# Designing a minibinder for an RNase H type-1 domain

A tryptophan sits in a loop between helices of the target, an RNase H type-1 domain-containing protein, with a proline and a tyrosine close behind it. A 63-residue minibinder is modelled against this site. Every structure and outcome here is a computed prediction, not a laboratory measurement.

Target sequence: MKIRIEWYYQLPKGKMTYFMKSEFMLLKEVLLLSDDLEKSGRLKSIEYYDEDDRSWTKKELIKLSKIHETEPQDVRIYVDGGFDKKSKLAGLGIVIYFTQHKKNWRIRRNEQIEYIADNNEAELAAMHLALQMLEEEEVRHQTITFYSDSQVAVNQASGEWPSYEDHYNLWLNKIDELKQKLKLTCEFIQIDRKENKEADQLANQALAGIEISGKKETSS

Starting binder: MSIEKLDEFLGYLKDDHPDDERVQELYLEFQRTSDDAGKAAIGAKLMDHLRQNFPGFKWRPAQ

Co-folded model of the target and the binder:
Amino acid sequence: MKIRIEWYYQLPKGKMTYFMKSEFMLLKEVLLLSDDLEKSGRLKSIEYYDEDDRSWTKKELIKLSKIHETEPQDVRIYVDGGFDKKSKLAGLGIVIYFTQHKKNWRIRRNEQIEYIADNNEAELAAMHLALQMLEEEEVRHQTITFYSDSQVAVNQASGEWPSYEDHYNLWLNKIDELKQKLKLTCEFIQIDRKENKEADQLANQALAGIEISGKKETSS
Amino acid sequence: MSIEKLDEFLGYLKDDHPDDERVQELYLEFQRTSDDAGKAAIGAKLMDHLRQNFPGFKWRPAQ
Repeated sequence: MKIRIEWYYQLPKGKMTYFMKSEFMLLKEVLLLSDDLEKSGRLKSIEYYDEDDRSWTKKELIKLSKIHETEPQDVRIYVDGGFDKKSKLAGLGIVIYFTQHKKNWRIRRNEQIEYIADNNEAELAAMHLALQMLEEEEVRHQTITFYSDSQVAVNQASGEWPSYEDHYNLWLNKIDELKQKLKLTCEFIQIDRKENKEADQLANQALAGIEISGKKETSS
Repeated sequence: MSIEKLDEFLGYLKDDHPDDERVQELYLEFQRTSDDAGKAAIGAKLMDHLRQNFPGFKWRPAQ
């Protein structure tokens, strides 16, 4: 997680106040800089912002720094949404990789869902399910990476394309609400279908009525 | 929207909505246009068409 600061700097003799901005820094670096600025006696006010321009207090950032020492890091998510036109069912496949306590973890889940209109809606629903899984794992206040083989879903979720269907907007609004609730910065990357085999298999298993949900330490 | 992303989006739309004559016209015009300013003007026309004719149209800028 990266933080920038904005502050007003005052020289003791000049009485002039200068507005200052920093570049984005690692969380613990910004806390060190903040402590140095406070020690100077020239700090009139300071504000802390993340990469989504969400504001933070110093106390919140200190607490967050302690949480990041023990919480999931380097979170990477693979999603796939499969749609069966005959049954009108969708299968959602989710794989989450992360590091915690110097170990590598993998979470796998699938879900069968009704009332899905097409493959793109299924992919967006899979992205939403992945965010619910992050909520369950208490993943907050970090940048996460989504991988999907859907050009449409990636471009709509990242904001590169407009959306033009109400049923896509429904899922995109749910995704945005969870991102805001969890204070996540999400990167969306399109990958080749053959790079998404595990999520694809989970989605197909969901369509076949095979439920999977599990967390496992992976070999390095 | 970058010209590259507009190219991709318009290419997708012309296949997803084959009966939308305006999308088909704008796709052909885009392919025949060589300068970035002309391509951007086609993008503006596309957004106006989507806004007027697609009830679910919504533009979400990058977060």

Each variant is built from, and compared with, the parent sequence, meaning the best design so far. Positions 1 to 63 refer to the binder, and higher numbers to the target.

## 1. E8->R and R60->Q

Are E8->R and R60->Q likely to make the binder stickier toward the target?

Result: No, it is predicted to be less sticky, so the parent sequence stays.

The binder's loop residue R60 forms a salt bridge with target D176, rests against L172, and hydrogen-bonds to S163, N169 and N173. E8, in helix 1, only grazes the target. Neutral glutamine cannot keep the salt bridge, a plausible cost, but the variant has no reliable bound model to check.

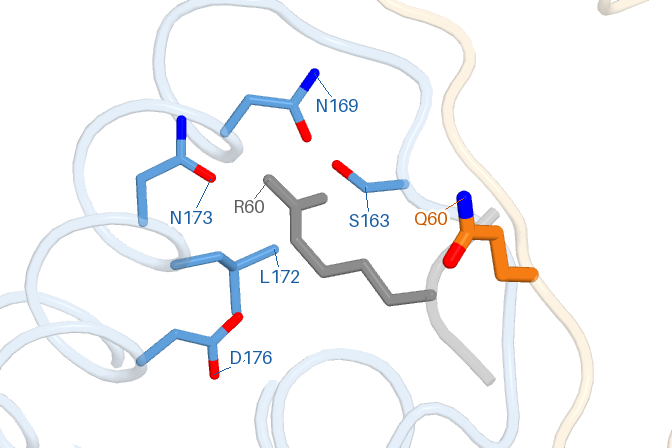
R60->Q, with the old side chain gray, the new one orange, and target S163, N169, L172, N173 and D176 blue. Here and below, any dashes link polar atoms that lie close in one sampled model; the text counts only contacts that most of the models share.

## 2. E8->Y, M47->W, W59->I and Q63->D

Suppose we swap in E8->Y, M47->W, W59->I and Q63->D. Is that an upgrade for binding?

Result: No, it is a large predicted downgrade and is dropped.

Binder M47, in helix 3, and W59, in the following loop, lie against target P162, while Q63 hydrogen-bonds to target K179. Reshaping the surface around the proline may spoil the fit, though the new arrangement is uncertain and no mutation can be singled out.

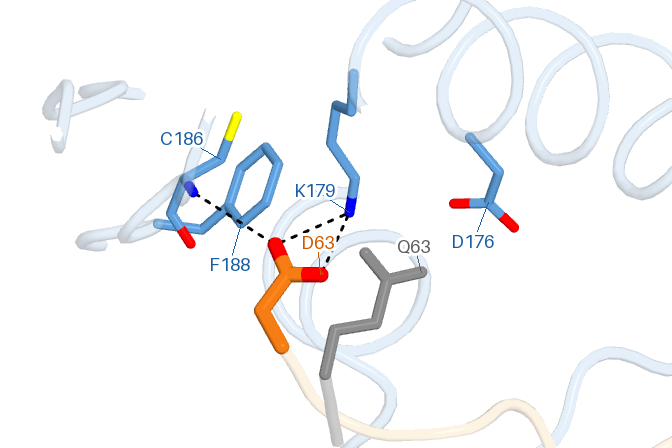
Q63->D with target D176, K179, C186 and F188.

## 3. K5->D, D16->E, A62->L and Q63->L

Is the variant with K5->D, D16->E, A62->L and Q63->L worse at binding than the parent sequence?

Result: Yes, it is predicted to be far worse and is discarded.

Binder K5 hydrogen-bonds to target N155 and lies against E160, which could repel an aspartate. Leucine at 63 also lacks a polar side chain for target K179. These remain guesses, since the variant cannot be placed confidently.

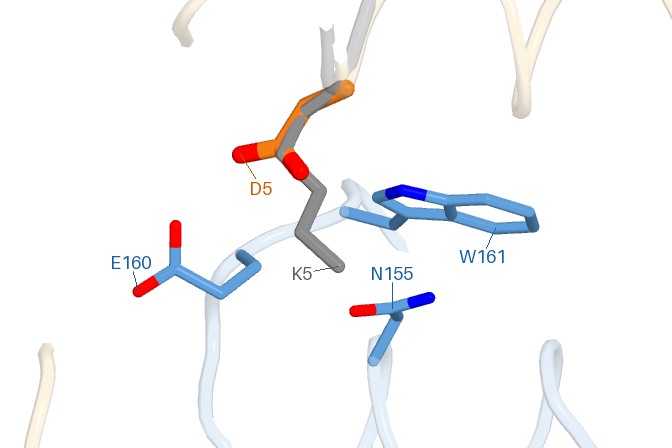
K5->D with target N155, E160 and W161.

## 4. K5->Q and L13->M

Compared with the parent sequence, does the version with K5->Q and L13->M have improved binding?

Result: No, predicted binding is on a par, and the parent sequence stays.

In helix 1, Q5 keeps the hydrogen bond to target N155 and trades contact with E160 for a hydrogen bond to W161. M13 meets target Y164 as leucine does. The replacements seem to fill similar roles, and new contacts from binder M1, E8 and Y12 bring no net gain.

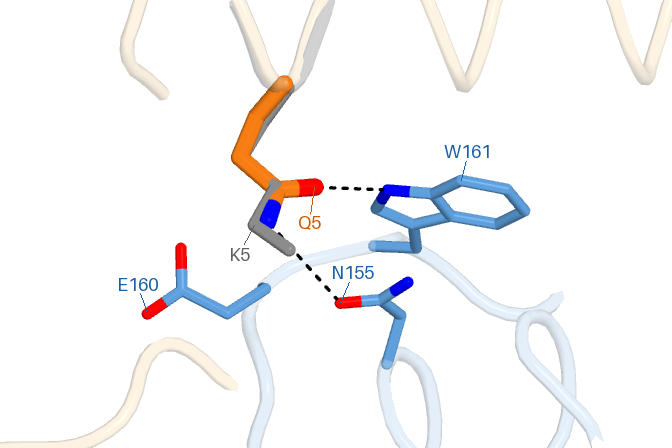
K5->Q with target N155, E160 and W161.

## 5. G56->I and R60->Y

How do G56->I and R60->Y affect the thermodynamic favorability of binding?

Result: It is predicted to drop sharply, so neither is kept.

The backbone of binder G56 hydrogen-bonds to target N169. Branched isoleucine may restrict that loop's shape, and tyrosine lacks arginine's charge for target D176. No dependable structure emerges to support either idea.

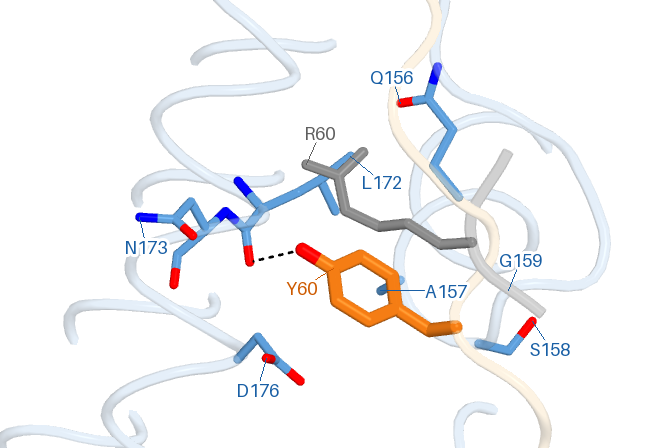
R60->Y with target residues including L172, N173 and D176.

## 6. P61->G

Is P61->G likely to make the binder stickier?

Result: Yes, it is expected to be stickier, and this becomes the parent sequence.

Binder P61 only brushes target G159, whereas G61 makes a backbone-to-backbone hydrogen bond with it. Glycine offers flexibility and an amide hydrogen that proline lacks, which probably lets the loop settle closer. Binder W59 also gains a hydrogen bond to the G159 backbone, K58 bonds to target N173, and M1 meets target W161.

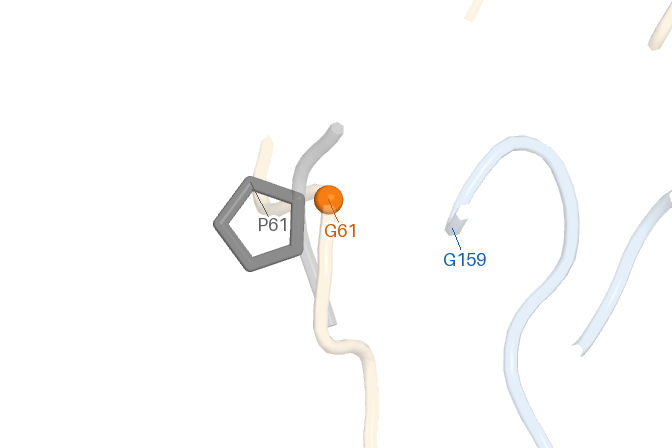
P61->G with target G159.

## 7. L13->R and F54->W

Suppose we introduce L13->R and F54->W. Is that an upgrade?

Result: No, it is a predicted downgrade and is set aside.

Binder positions 13 and 54 touch target Y164 before and after, and binder Y12 even gains a hydrogen bond to it. The contacts do not explain the decline.

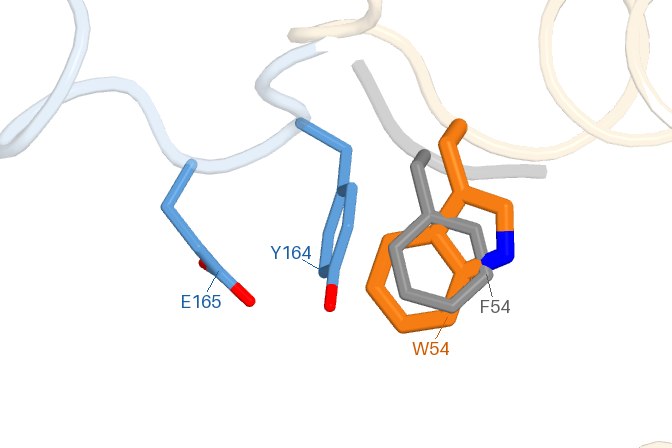
F54->W with target Y164 and E165.

## 8. M47->I and F57->D

Does the variant with M47->I and F57->D bind worse than the parent sequence?

Result: Yes, its computed binding is far worse, so it is dropped.

Binder M47 and loop residue F57 give target P162 a nonpolar surface to rest on. Burying a charged aspartate there would probably be costly, but isoleucine may contribute too, and the variant's placement is unresolved.

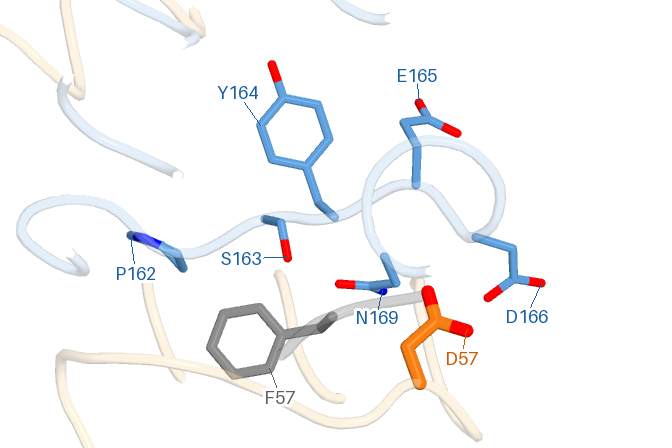
F57->D laid onto the parent sequence's pose, with target residues including P162, S163 and Y164.

## 9. K5->R, E8->N, G56->I and K58->L

Does the version with K5->R, E8->N, G56->I and K58->L improve on the parent sequence?

Result: No, predicted binding declines steeply, and nothing carries forward.

Binder K58 pairs its backbone with that of target S163, touches N169 and hydrogen-bonds to N173. Leucine offers this polar patch no side-chain hydrogen bond. G56->I again accompanies a large decline, but it is never tested alone, and the new contacts cannot be modelled reliably.

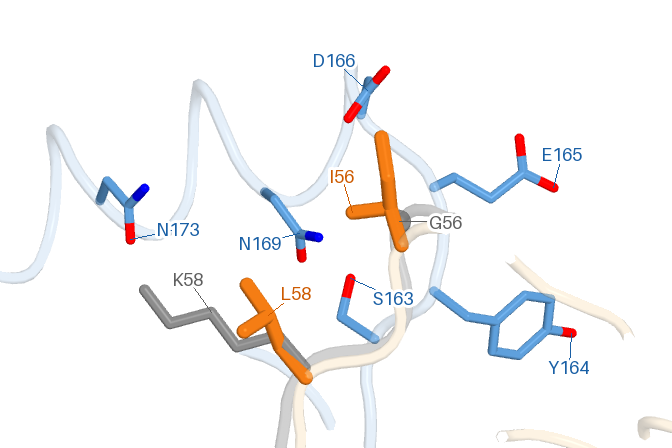
K58->L and G56->I with target residues including S163, N169 and N173.

## 10. F57->Q, K58->Q, R60->F and G61->Y

How does the favorability of binding respond to F57->Q, K58->Q, R60->F and G61->Y?

Result: It goes far down in the prediction, so the parent sequence stands.

The binder loop loses the ring against target P162, the charge paired with D176 and the glycine bonded to G159. Any of these could matter, and there is no trustworthy complex to inspect.

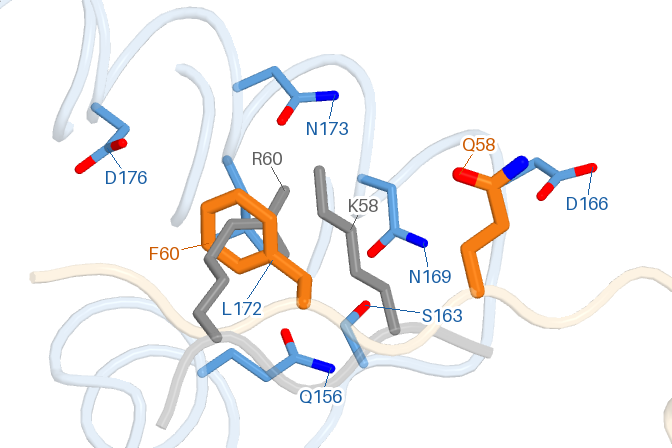
R60->F and K58->Q with target residues including S163, N169, N173 and D176.

## 11. W59->M

Is W59->M likely to make the binder stickier?

Result: No, it is modelled as less sticky, so tryptophan stays.

Binder W59 presses against target P162 and hydrogen-bonds to the G159 backbone. Methionine loses that bond and scarcely reaches P162. Neighboring K58 and R60 lose hydrogen bonds too, although R60 finds the backbone of target Q156. A broad aromatic ring probably covers proline better than a slim, flexible chain.

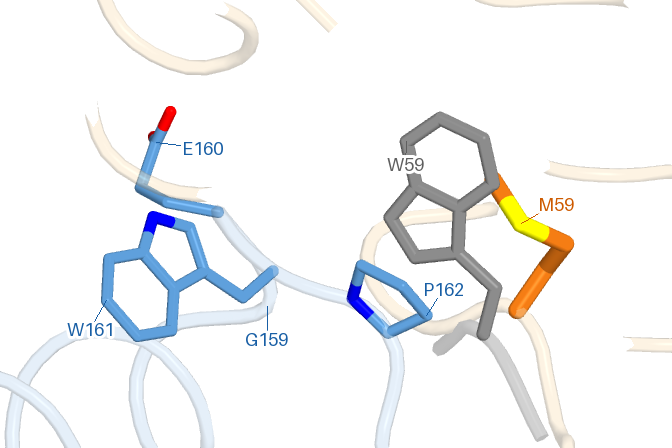
W59->M with target G159, E160, W161 and P162.

## 12. E8->Q and D16->K

Suppose we swap in E8->Q and D16->K. Is that an upgrade?

Result: Yes, it is a predicted upgrade, and both enter the parent sequence.

In helix 1, position 16 trades a hydrogen bond to target Y164 for a salt bridge with E165, while binder H17 takes over bonding to Y164. Q8 remains a glancing contact. Removing negative charge near an acidic target loop plausibly helps, though the mutations share the credit.

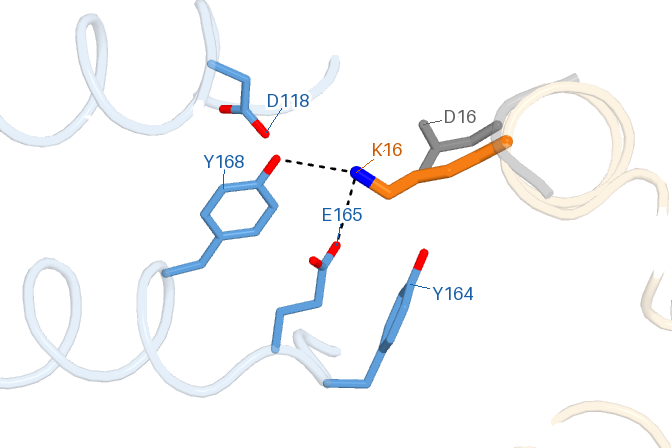
D16->K with target D118, Y164, E165 and Y168.

## 13. I3->L, K58->R, W59->Y and A62->P

Is the variant with I3->L, K58->R, W59->Y and A62->P worse at binding than the parent sequence?

Result: No, it is predicted to be better, and all are carried forward.

Binder R58 keeps the backbone pairing with target S163 and hydrogen-bonds to N173. Y59 gives up the bond to target G159 but lies against W161 and P162, consistent with a preference for a ring here. P62 gains contact with target E160, while L3 makes no lasting contact. The set improves even though R60 loses its bonds to target S163 and N169.

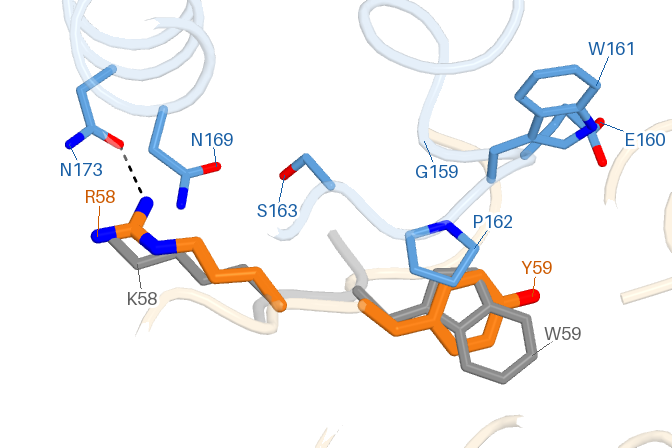
K58->R and W59->Y with target residues including W161, P162, S163 and N173.

## 14. F9->L

Compared with the parent sequence, does the F9->L version have improved binding?

Result: No, computed binding declines, so phenylalanine stays.

From helix 1, F9 spans target W161, P162 and Y164. Leucine no longer reaches Y164, and contacts from binder M1 to P162 and F57 to Y164 also disappear. Being hydrophobic seems insufficient here without the ring's reach.

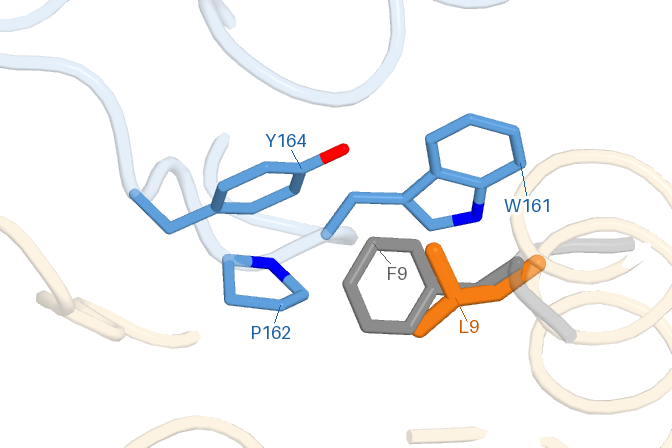
F9->L with target W161, P162 and Y164.

## 15. L28->A and L50->M

How do L28->A and L50->M affect the thermodynamic favorability of binding?

Result: It is predicted to go up, and both join the parent sequence.

In helix 3, M50 reaches target Y164, where leucine makes no lasting contact, and binder Y12 also closes against that ring. Methionine's longer chain may help enclose the tyrosine. Position 28, in helix 2, does not engage the target but could act indirectly.

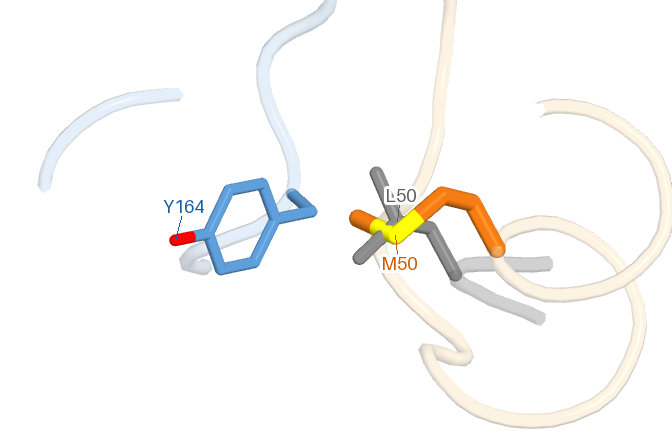
L50->M with target Y164.

## 16. Q8->D, M50->F, R58->L and P62->D

Are Q8->D, M50->F, R58->L and P62->D likely to make the binder stickier?

Result: No, it is expected to be less sticky, and none is kept.

Binder L58 retains the backbone pairing but loses arginine's hydrogen bond to target N173 and its salt bridge with D176. D8 only skims target W161, and D62 loses contact with E160, perhaps through charge repulsion. F50 still meets target Y164, but F9 and Y12 no longer do. The cost may be spread among these losses.

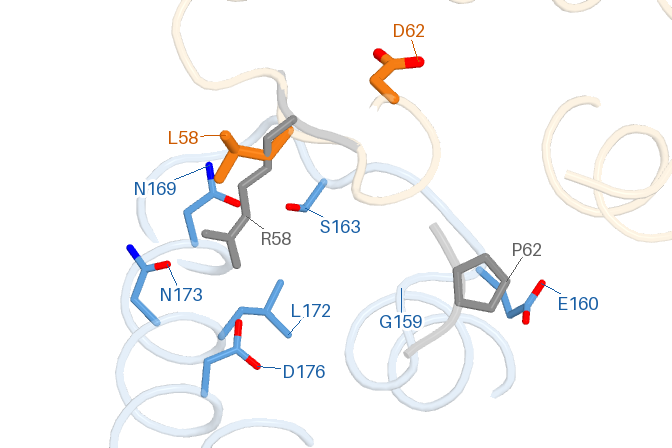
R58->L and P62->D with target residues including E160, S163, N173 and D176.

## What the target wants

The best design is variant 15, predicted to bind far better than the start. It carries I3->L, E8->Q, D16->K, L28->A, L50->M, K58->R, W59->Y, P61->G and A62->P.

Final binder: MSLEKLDQFLGYLKDKHPDDERVQELYAEFQRTSDDAGKAAIGAKLMDHMRQNFPGFRYRGPQ

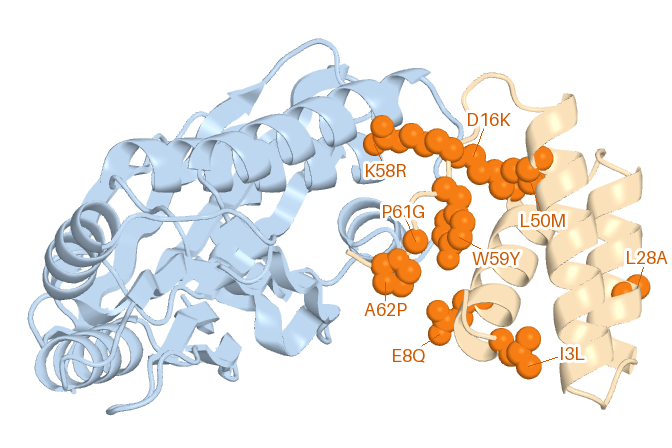
The final complex, with the target pale blue, the binder pale orange, and side chains that differ from the start as orange spheres.

The predictions favor an aromatic, largely nonpolar cradle for target W161, P162 and Y164, built from binder F9, Y12, L13, M47, M50, F54, F57 and Y59. Beside it, the binder's backbone at 58, 61 and 63 pairs with target S163, G159 and S158. Single mutations give the clearest support to rings at 9 and 59 and to glycine over proline at 61.

Grouped mutations suggest that the predictions also favor positive side chains facing the target's acids: lysine at 16 for E165, and arginine at 58 and 60 for D176. They weigh against replacing the rings at 9 or 59 with slimmer side chains and, less certainly, against removing the charge at 58 or 60, making 57 polar, putting isoleucine at 56, or placing aspartate beside target E160.